Researcher: The target is the quinol monooxygenase YgiN from unclassified Candidatus Kentron: MSVNVFVELKVKKDRLDEFKVFMEEQISAMVGREGFFSVTFTQSQDDPSMFFLLSAWDTEERCQEHREWRREKGDIDTFKEYLVEDPRRIVCNQIKHTENKGKQSG

The starting minibinder is: SPDPDNPTKKDLEQGNLKDEAKILVERVKAAGGTLRKYELTYALYKRKAENFEKKGKKGSPWYKLYKEYLKALKKAIKALQ

The predicted pose of the binder on its target:
Amino acid sequence: MSVNVFVELKVKKDRLDEFKVFMEEQISAMVGREGFFSVTFTQSQDDPSMFFLLSAWDTEERCQEHREWRREKGDIDTFKEYLVEDPRRIVCNQIKHTENKGKQSG
Amino acid sequence: SPDPDNPTKKDLEQGNLKDEAKILVERVKAAGGTLRKYELTYALYKRKAENFEKKGKKGSPWYKLYKEYLKALKKAIKALQ
Repeated sequence: MSVNVFVELKVKKDRLDEFKVFMEEQISAMVGREGFFSVTFTQSQDDPSMFFLLSAWDTEERCQEHREWRREKGDIDTFKEYLVEDPRRIVCNQIKHTENKGKQSG
Repeated sequence: SPDPDNPTKKDLEQGNLKDEAKILVERVKAAGGTLRKYELTYALYKRKAENFEKKGKKGSPWYKLYKEYLKALKKAIKALQ
């Protein structure tokens, strides 16, 4: 069953720019991975230290394989050093996904 | 098939770490390639390497990759200064 993963991240205020660059780099490296559909990486307008990830995966197994790969690489341990507290992570079944027609190129 | 931008442990054990480091530098360049972006990327991989050192894992192919990343990033930073 297709899954969405929502992650809430509270980042140390003196590390915001570094965190954004590293997350952008880590995320752009996911393009083409089997079972990965998308990720949206956002920062709260009201509290710049709060960031959110919403990712979409073919299955929970694909998502877990990715997390284990990140852990093996040391990404999880290093990533936590940017955070004030442990991330809050919620795995959801996708009930419906709808997109408006955006830019179509082909 | 293996993702060329995301090496597996097996790829690192069989591949050329300097070529992987070139791919990283080109990715940072494509993301803007500013001195600040290179410096922030360097800080990330320095921290990753330090975490492997603290855990006694200097034999890890990931540690060896990150050390090559640091060499390549330092060269790019010097070229921009």

Modeller: Every structure and outcome here is a model's prediction, plausible but untested by experiment.

Researcher: What does p.Asp5Leu do in the binder's opening loop?

Modeller: Predicted affinity rises, making this the baseline. Asp5 only grazes target Ala29, whereas Leu5 makes a backbone hydrogen bond to target Lys73. Binder Lys48 also loses its unfavorable proximity to that lysine. Since the new bond uses the backbone, leucine may help by changing how the loop sits.

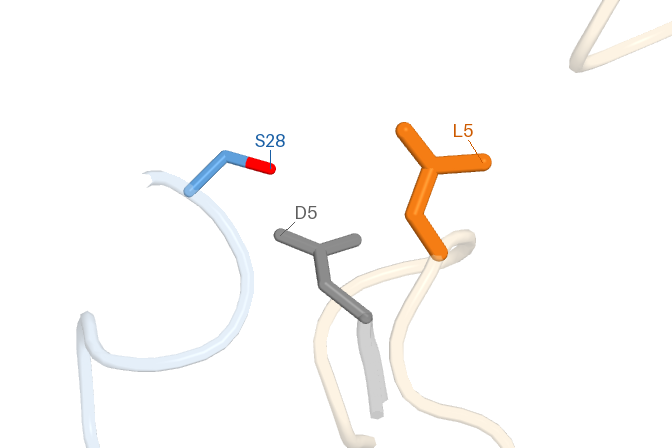
The p.Asp5Leu replacement near target Ser28, with the old side chain gray, the new one orange and target residues blue. In every panel, a dashed line is a polar contact in that particular model; a bond that most other predictions lack is treated as absent in the text.

Researcher: And p.Lys9Glu/p.Phe52Tyr?

Modeller: The design falls far behind in the prediction, with no reliable placement on the target. Lys9, in helix 1, lies against target Glu72, which could repel a glutamate. Phe52, in helix 3, rests on target Lys73 and Gly74, where an added hydroxyl may not fit. Either could be responsible.

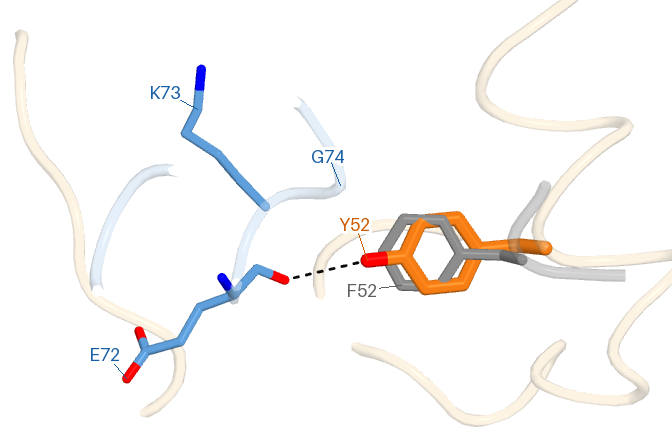
The p.Phe52Tyr replacement beside target Glu72, Lys73 and Gly74.

Researcher: How does p.Trp62Glu fare in helix 4?

Modeller: It is much less likely to bind, by the model, which finds no convincing pose. Trp62 covers target Glu72 and Lys73. Glutamate gives up that broad ring and brings negative charge toward Glu72, probably costing both packing and charge compatibility.

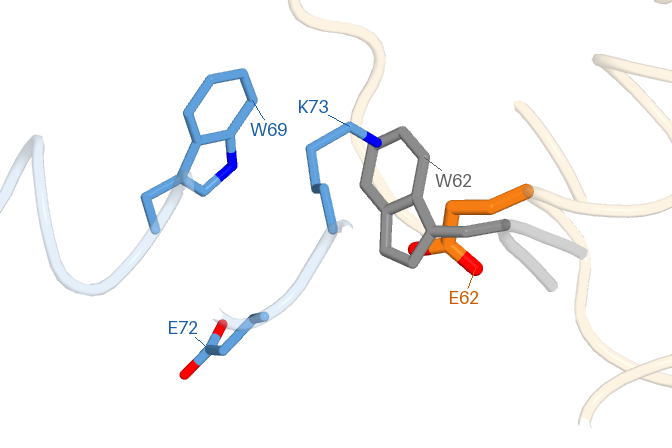
The p.Trp62Glu replacement with target Trp69, Glu72 and Lys73.

Researcher: What about p.Leu5Phe/p.Ala43Val/p.Arg47Gln/p.Lys48Ile?

Modeller: Predicted affinity is about level, so the baseline stays. In helix 3, Gln47 trades a salt bridge to target Glu81, and likely repulsion from target Arg15, for hydrogen bonds to both. Ile48 loses the bridge to target Asp75 but still packs against target Thr78. Phe5 makes no lasting contact, and Val43, like alanine, only brushes target Glu18. Gains and losses may cancel.

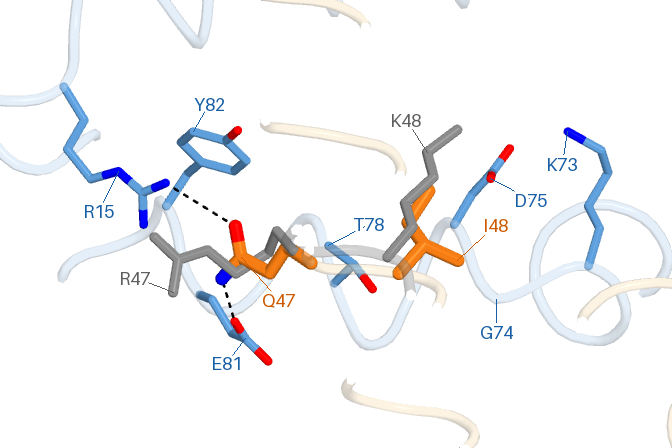
The p.Arg47Gln/p.Lys48Ile replacements among target Arg15, Asp75, Thr78 and Glu81.

Researcher: What happens with p.Arg36Lys/p.Lys54Leu, both in helix 3?

Modeller: This performs much like the baseline in silico and is not kept. Lys36 preserves arginine's salt bridge to target Asp17, though not its packing, suggesting that either positive side chain serves. Position 54 stays clear of the target.

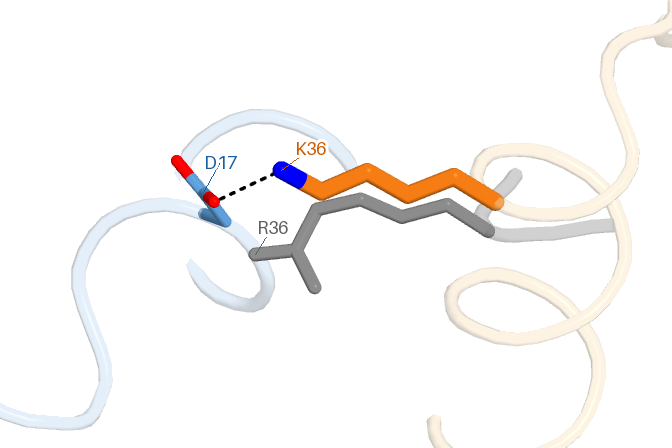
The p.Arg36Lys replacement facing target Asp17.

Researcher: And p.Ala43Val/p.Tyr45Asp/p.Lys48Arg, along the same helix?

Modeller: Predicted affinity falls sharply, and no dependable pose remains. Tyr45 packs against and hydrogen-bonds to target Glu25, which would likely repel aspartate. Arg48 keeps its charge but may be awkward in lysine's place against target Phe22 and Thr78. Val43 appeared earlier without an overall loss, making it the weaker suspect.

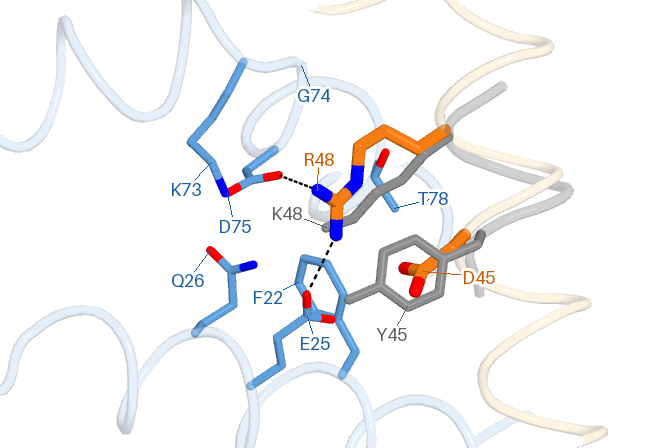
The p.Tyr45Asp/p.Lys48Arg replacements near target Phe22, Glu25, Asp75 and Thr78.

Researcher: How about p.Ser1Gln/p.Lys9Gln/p.Lys37Leu?

Modeller: It comes out ahead in the prediction and becomes the baseline. Position 1 remains off the interface, Gln9 loosens contact with target Glu72, and Leu37 exchanges a salt bridge to target Glu24 for a light touch on target Val21. Binder Lys48 gains a bridge to target Glu25 but again nears target Lys73. These contacts don't clearly explain the gain.

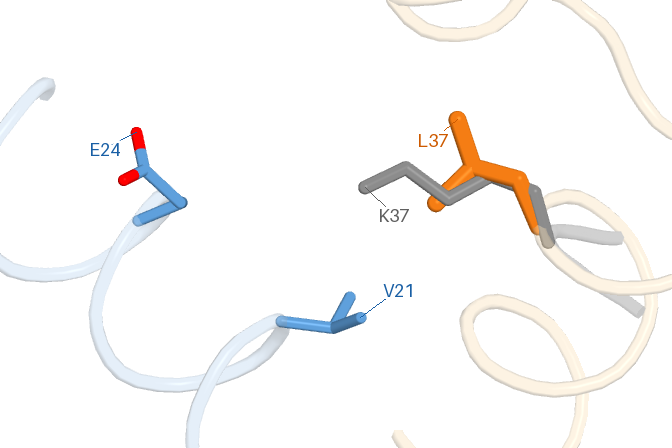
The p.Lys37Leu replacement beside target Val21 and Glu24.

Researcher: What does p.Leu5Phe/p.Thr41Tyr do?

Modeller: This design outperforms the baseline in silico and takes its place. Leu5 by now rests on target Ser28, and Phe5 extends that contact to target Glu25. In helix 3, Tyr41 packs onto target Val21, which threonine hardly reaches. Both rings cover more of the target helix, so either may contribute.

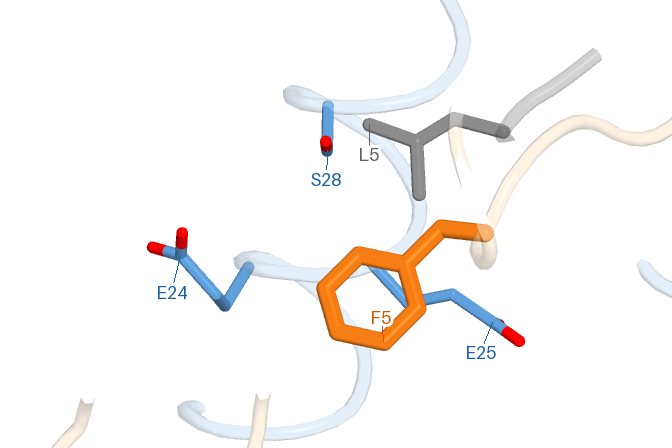
The p.Leu5Phe replacement with target Glu24, Glu25 and Ser28.

Researcher: And p.Tyr45Gln/p.Lys55Phe?

Modeller: Binding is far less likely, by the model, and the pose becomes uncertain. Gln45 lacks the ring that lies on target Glu25, while Phe55 cannot replace lysine's salt bridge to target Asp77. Either loss could unsettle helix 3.

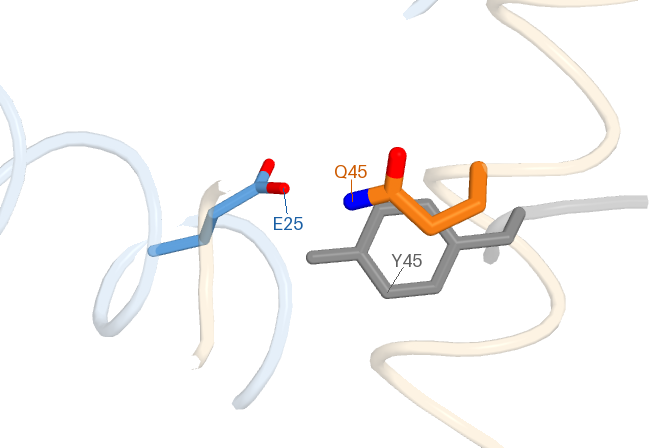
The p.Tyr45Gln replacement near target Glu25, with the variant laid onto the earlier design's pose.

Researcher: What comes of p.Phe5Tyr/p.Tyr41Leu/p.Tyr45Arg/p.Asn51Gln?

Modeller: It underperforms badly in silico. Tyr5 leaves target Glu25 and Ser28 and only skims target Trp69. Leu41 retains target Val21, and Arg45 swaps tyrosine's packing for a salt bridge to target Glu25. Gln51 keeps a hydrogen bond to target Glu81 but drops the one to target Thr78. Binder Lys48 also loses target Phe22 and Glu25. The new bridge apparently cannot offset the rest.

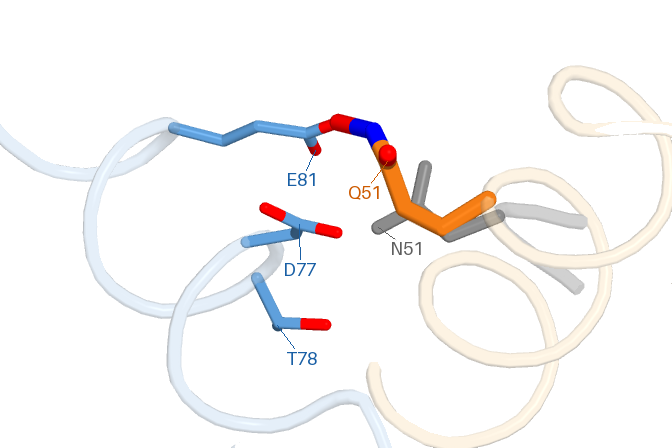
The p.Asn51Gln replacement among target Asp77, Thr78 and Glu81.

Researcher: How does p.Arg27Asn/p.Leu37Asn/p.Tyr41Lys/p.Leu44Phe compare?

Modeller: Predicted affinity drops steeply, with no trustworthy pose. Arg27, in helix 2, hydrogen-bonds to target Ser28, which asparagine may not reach. Asn37 and Lys41 put polar groups by target Val21, and Phe44 may crowd target Phe22, where leucine packs. Disrupting that hydrophobic patch is a plausible cause.

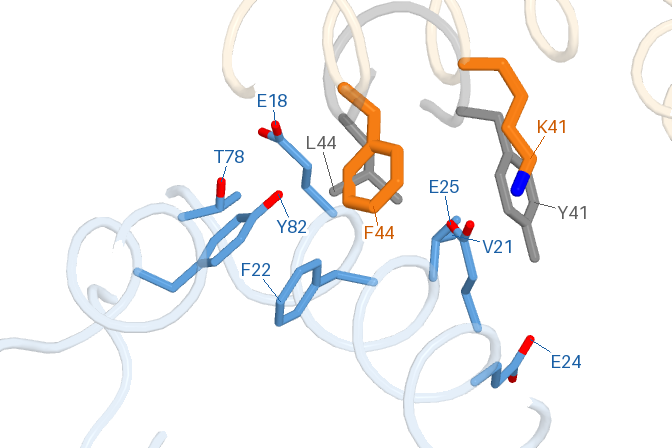
The p.Tyr41Lys/p.Leu44Phe replacements around target Val21, Phe22 and Glu25.

Researcher: What about p.Trp62Asp on its own?

Modeller: It comes out behind in the prediction. Asp62 forms a salt bridge to target Lys73 but gives up tryptophan's packing on target Trp69, Glu72 and Lys73. Together with the glutamate result, this suggests that broad coverage matters more here than a charge pair.

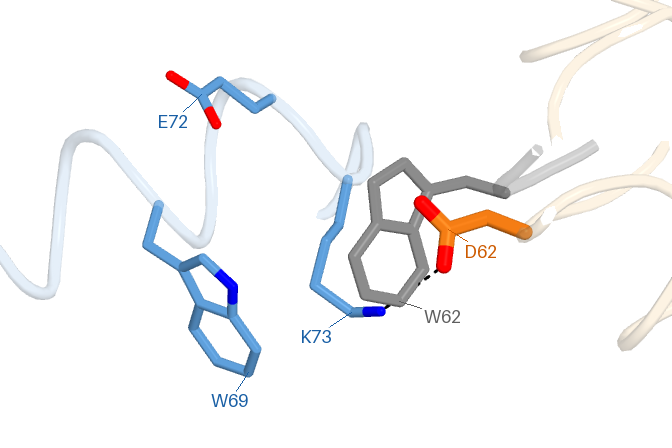
The p.Trp62Asp replacement facing target Trp69, Glu72 and Lys73.

Researcher: And p.Ala43Glu/p.Phe52Tyr?

Modeller: The model makes this much less likely to bind. Glu43 puts negative charge beside target Glu18, and binder Arg47 loses its salt bridge to that residue and its packing on target Thr78. Tyr52 replaces packing on target Lys73 and Gly74 with a hydrogen bond to the Lys73 backbone. Both designs with Tyr52 fare poorly, but each also introduces a glutamate near an acidic target residue.

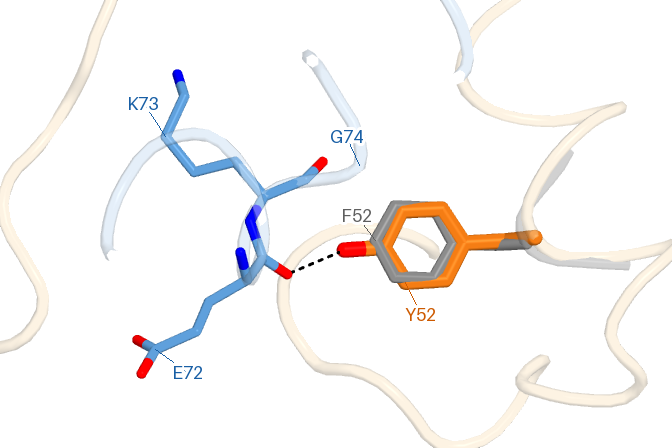
The p.Phe52Tyr replacement against target Glu72, Lys73 and Gly74.

Researcher: What happens with p.Leu40Ile/p.Lys48Asp/p.Tyr66Arg?

Modeller: In silico it underperforms by a wide margin and finds no settled pose. Asp48 reverses a charge that pairs with target Glu25 and Asp75. Arg66, in helix 4, brings positive charge toward target Lys73, whose backbone tyrosine hydrogen-bonds to. Ile40 may disturb leucine's fit on target Asp17, Glu18 and Val21. Repulsion is a likely factor.

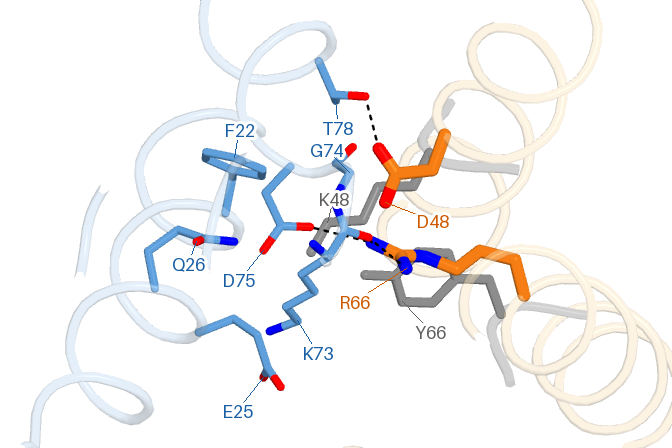
The p.Lys48Asp/p.Tyr66Arg replacements near target Glu25, Lys73 and Asp75.

Researcher: How does p.Asp3Asn/p.Pro7Ala/p.Gln9Thr/p.Ala30Ser fare?

Modeller: Predicted affinity rises, and this is the new baseline. Faint contacts become hydrogen bonds: Asn3 to the backbone of target Ser28, the Ala7 backbone to target Trp69, and Thr9 to target Glu72. Ser30 makes no contact. Binder Phe5 also reaches target Ala29, and binder Asn6 bonds to the backbone of target Val31. The opening loop seems better seated, though no single replacement can take the credit.

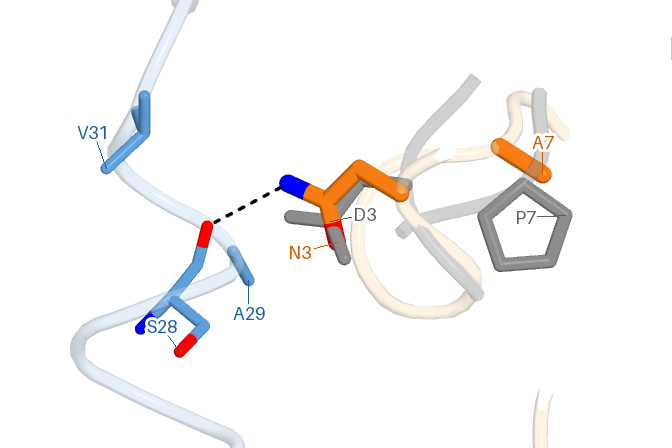
The p.Asp3Asn/p.Pro7Ala replacements with target Ser28, Ala29 and Val31.

Researcher: And p.Pro4Asp/p.Gln14Asn/p.Glu20Tyr/p.Ile23Pro?

Modeller: By the model, it is more likely to bind, so all are carried forward. Only Asp4 reaches the target, brushing its Trp69 and Lys73. Binder Arg27 gains a salt bridge to target Glu25, and binder Tyr41 packs there in place of Tyr45. Binder Asn51 bonds to target Thr78, while Asn3 and Asn6 lose their hydrogen bonds. Any benefit is probably indirect.

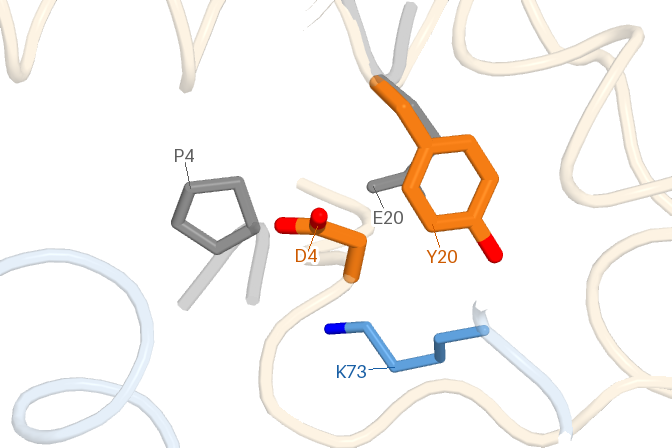
The p.Pro4Asp/p.Glu20Tyr replacements and target Lys73, with the old binder laid onto the new pose.

Researcher: What does p.Tyr41Asn/p.Lys48Trp do?

Modeller: It underperforms in silico. Trp48 packs widely, adding target Phe79 and Tyr82, but turns the salt bridge to target Asp75 into a hydrogen bond. Asn41 scarcely reaches target Val21 and Glu25, which tyrosine covers. Binder Leu40 loses target Glu18, and binder Leu44 loses target Val21. Extra packing in one spot seems not to repay losses along the helix.

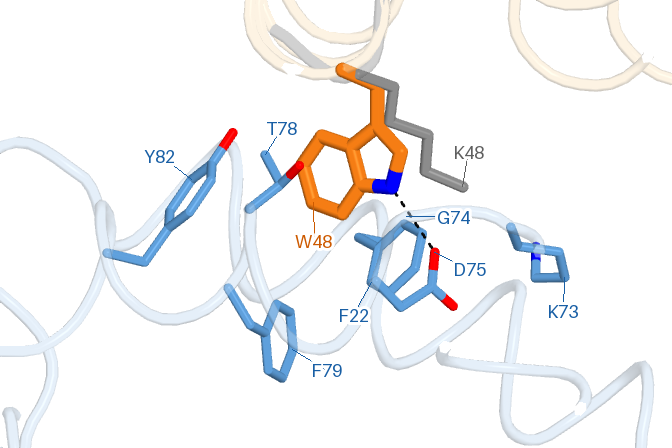
The p.Lys48Trp replacement among target Phe22, Asp75, Thr78, Phe79 and Tyr82.

Researcher: And p.Phe5Tyr alone?

Modeller: Predicted affinity hardly moves, and the baseline stands. Tyr5 keeps phenylalanine's packing on target Glu25, Ser28 and Ala29, adding a hydrogen bond to Glu25 and a backbone bond to target Arg33. Such bonds may merely replace ones made with water.

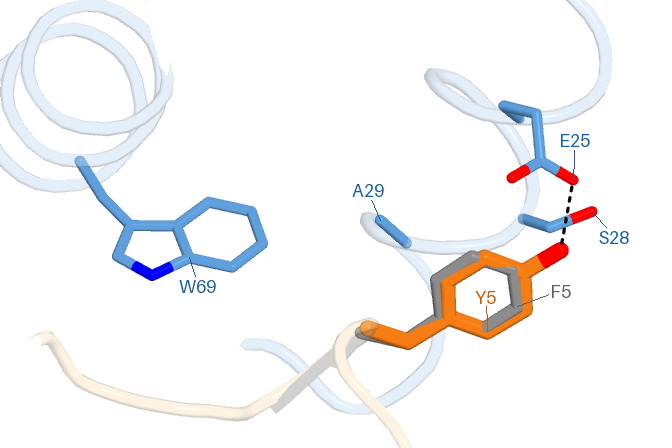
The p.Phe5Tyr replacement beside target Glu25, Ser28, Ala29 and Trp69.

Researcher: What about p.Phe5Leu/p.Glu50Lys?

Modeller: The prediction puts it ahead, making it the baseline. Leu5 stays on target Ser28 and Ala29 but releases target Glu25, where binder Tyr45 packs again. Binder Tyr66 gains packing on target Lys73. Lys50, in helix 3, makes no steady contact, though its charge may suit this acidic surface. The two effects can't be separated.

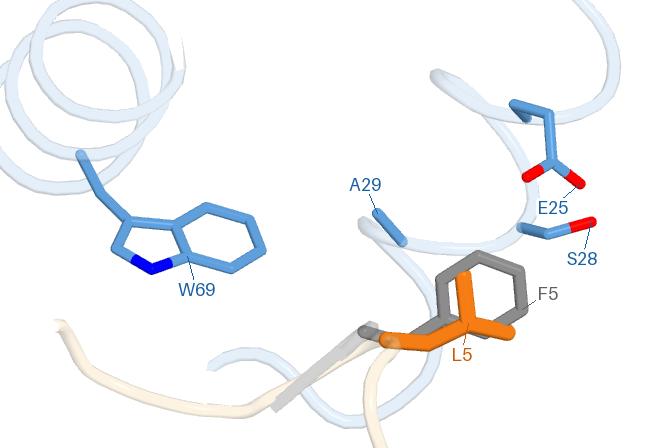
The p.Phe5Leu replacement near target Glu25, Ser28, Ala29 and Trp69.

Researcher: Which design is best overall?

Modeller: That last one, which comes out far ahead of the start in the prediction, with a confidently modelled interface: QPNDLNATTKDLENGNLKDYAKPLVERVKSAGGTLRLYELYYALYKRKAKNFEKKGKKGSPWYKLYKEYLKALKKAIKALQ

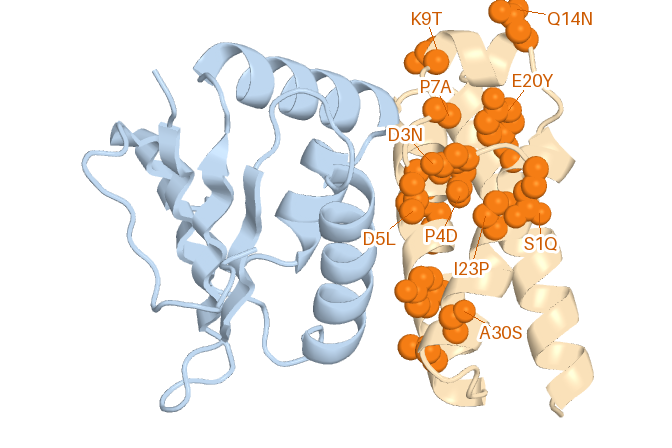
The final complex, with the target pale blue, the binder pale orange and side chains that differ from the start as orange spheres.

Researcher: So what does this target want from a binder?

Modeller: The predictions favor a helix with a hydrophobic center and positive charges around it. Binder Leu40, Tyr41 and Leu44 cover the patch at target Val21 and Phe22, and Tyr45 lies on target Glu25. Binder Arg27, Arg36, Arg47, Lys48 and Lys55 pair with target Glu25, Asp17, Glu18 and Glu81, Asp75, and Asp77, respectively. Binder Asn51 hydrogen-bonds to target Thr78 and Glu81.

Around target Lys73, they favor the rings of binder Phe52, Trp62 and Tyr66, with Trp62 the best supported. Binder position 5 suits leucine or an aromatic ring against target Ser28 and Ala29, while binder Ala7 and Thr9 hydrogen-bond to target Trp69 and Glu72.

They disfavor trading Trp62 for an acid. Less certainly, since those replacements come in groups, they argue against acids at binder positions 9, 43, 45 and 48, losing Tyr45, and tyrosine at 52. An added hydrogen bond or salt bridge does not reliably make up for lost packing.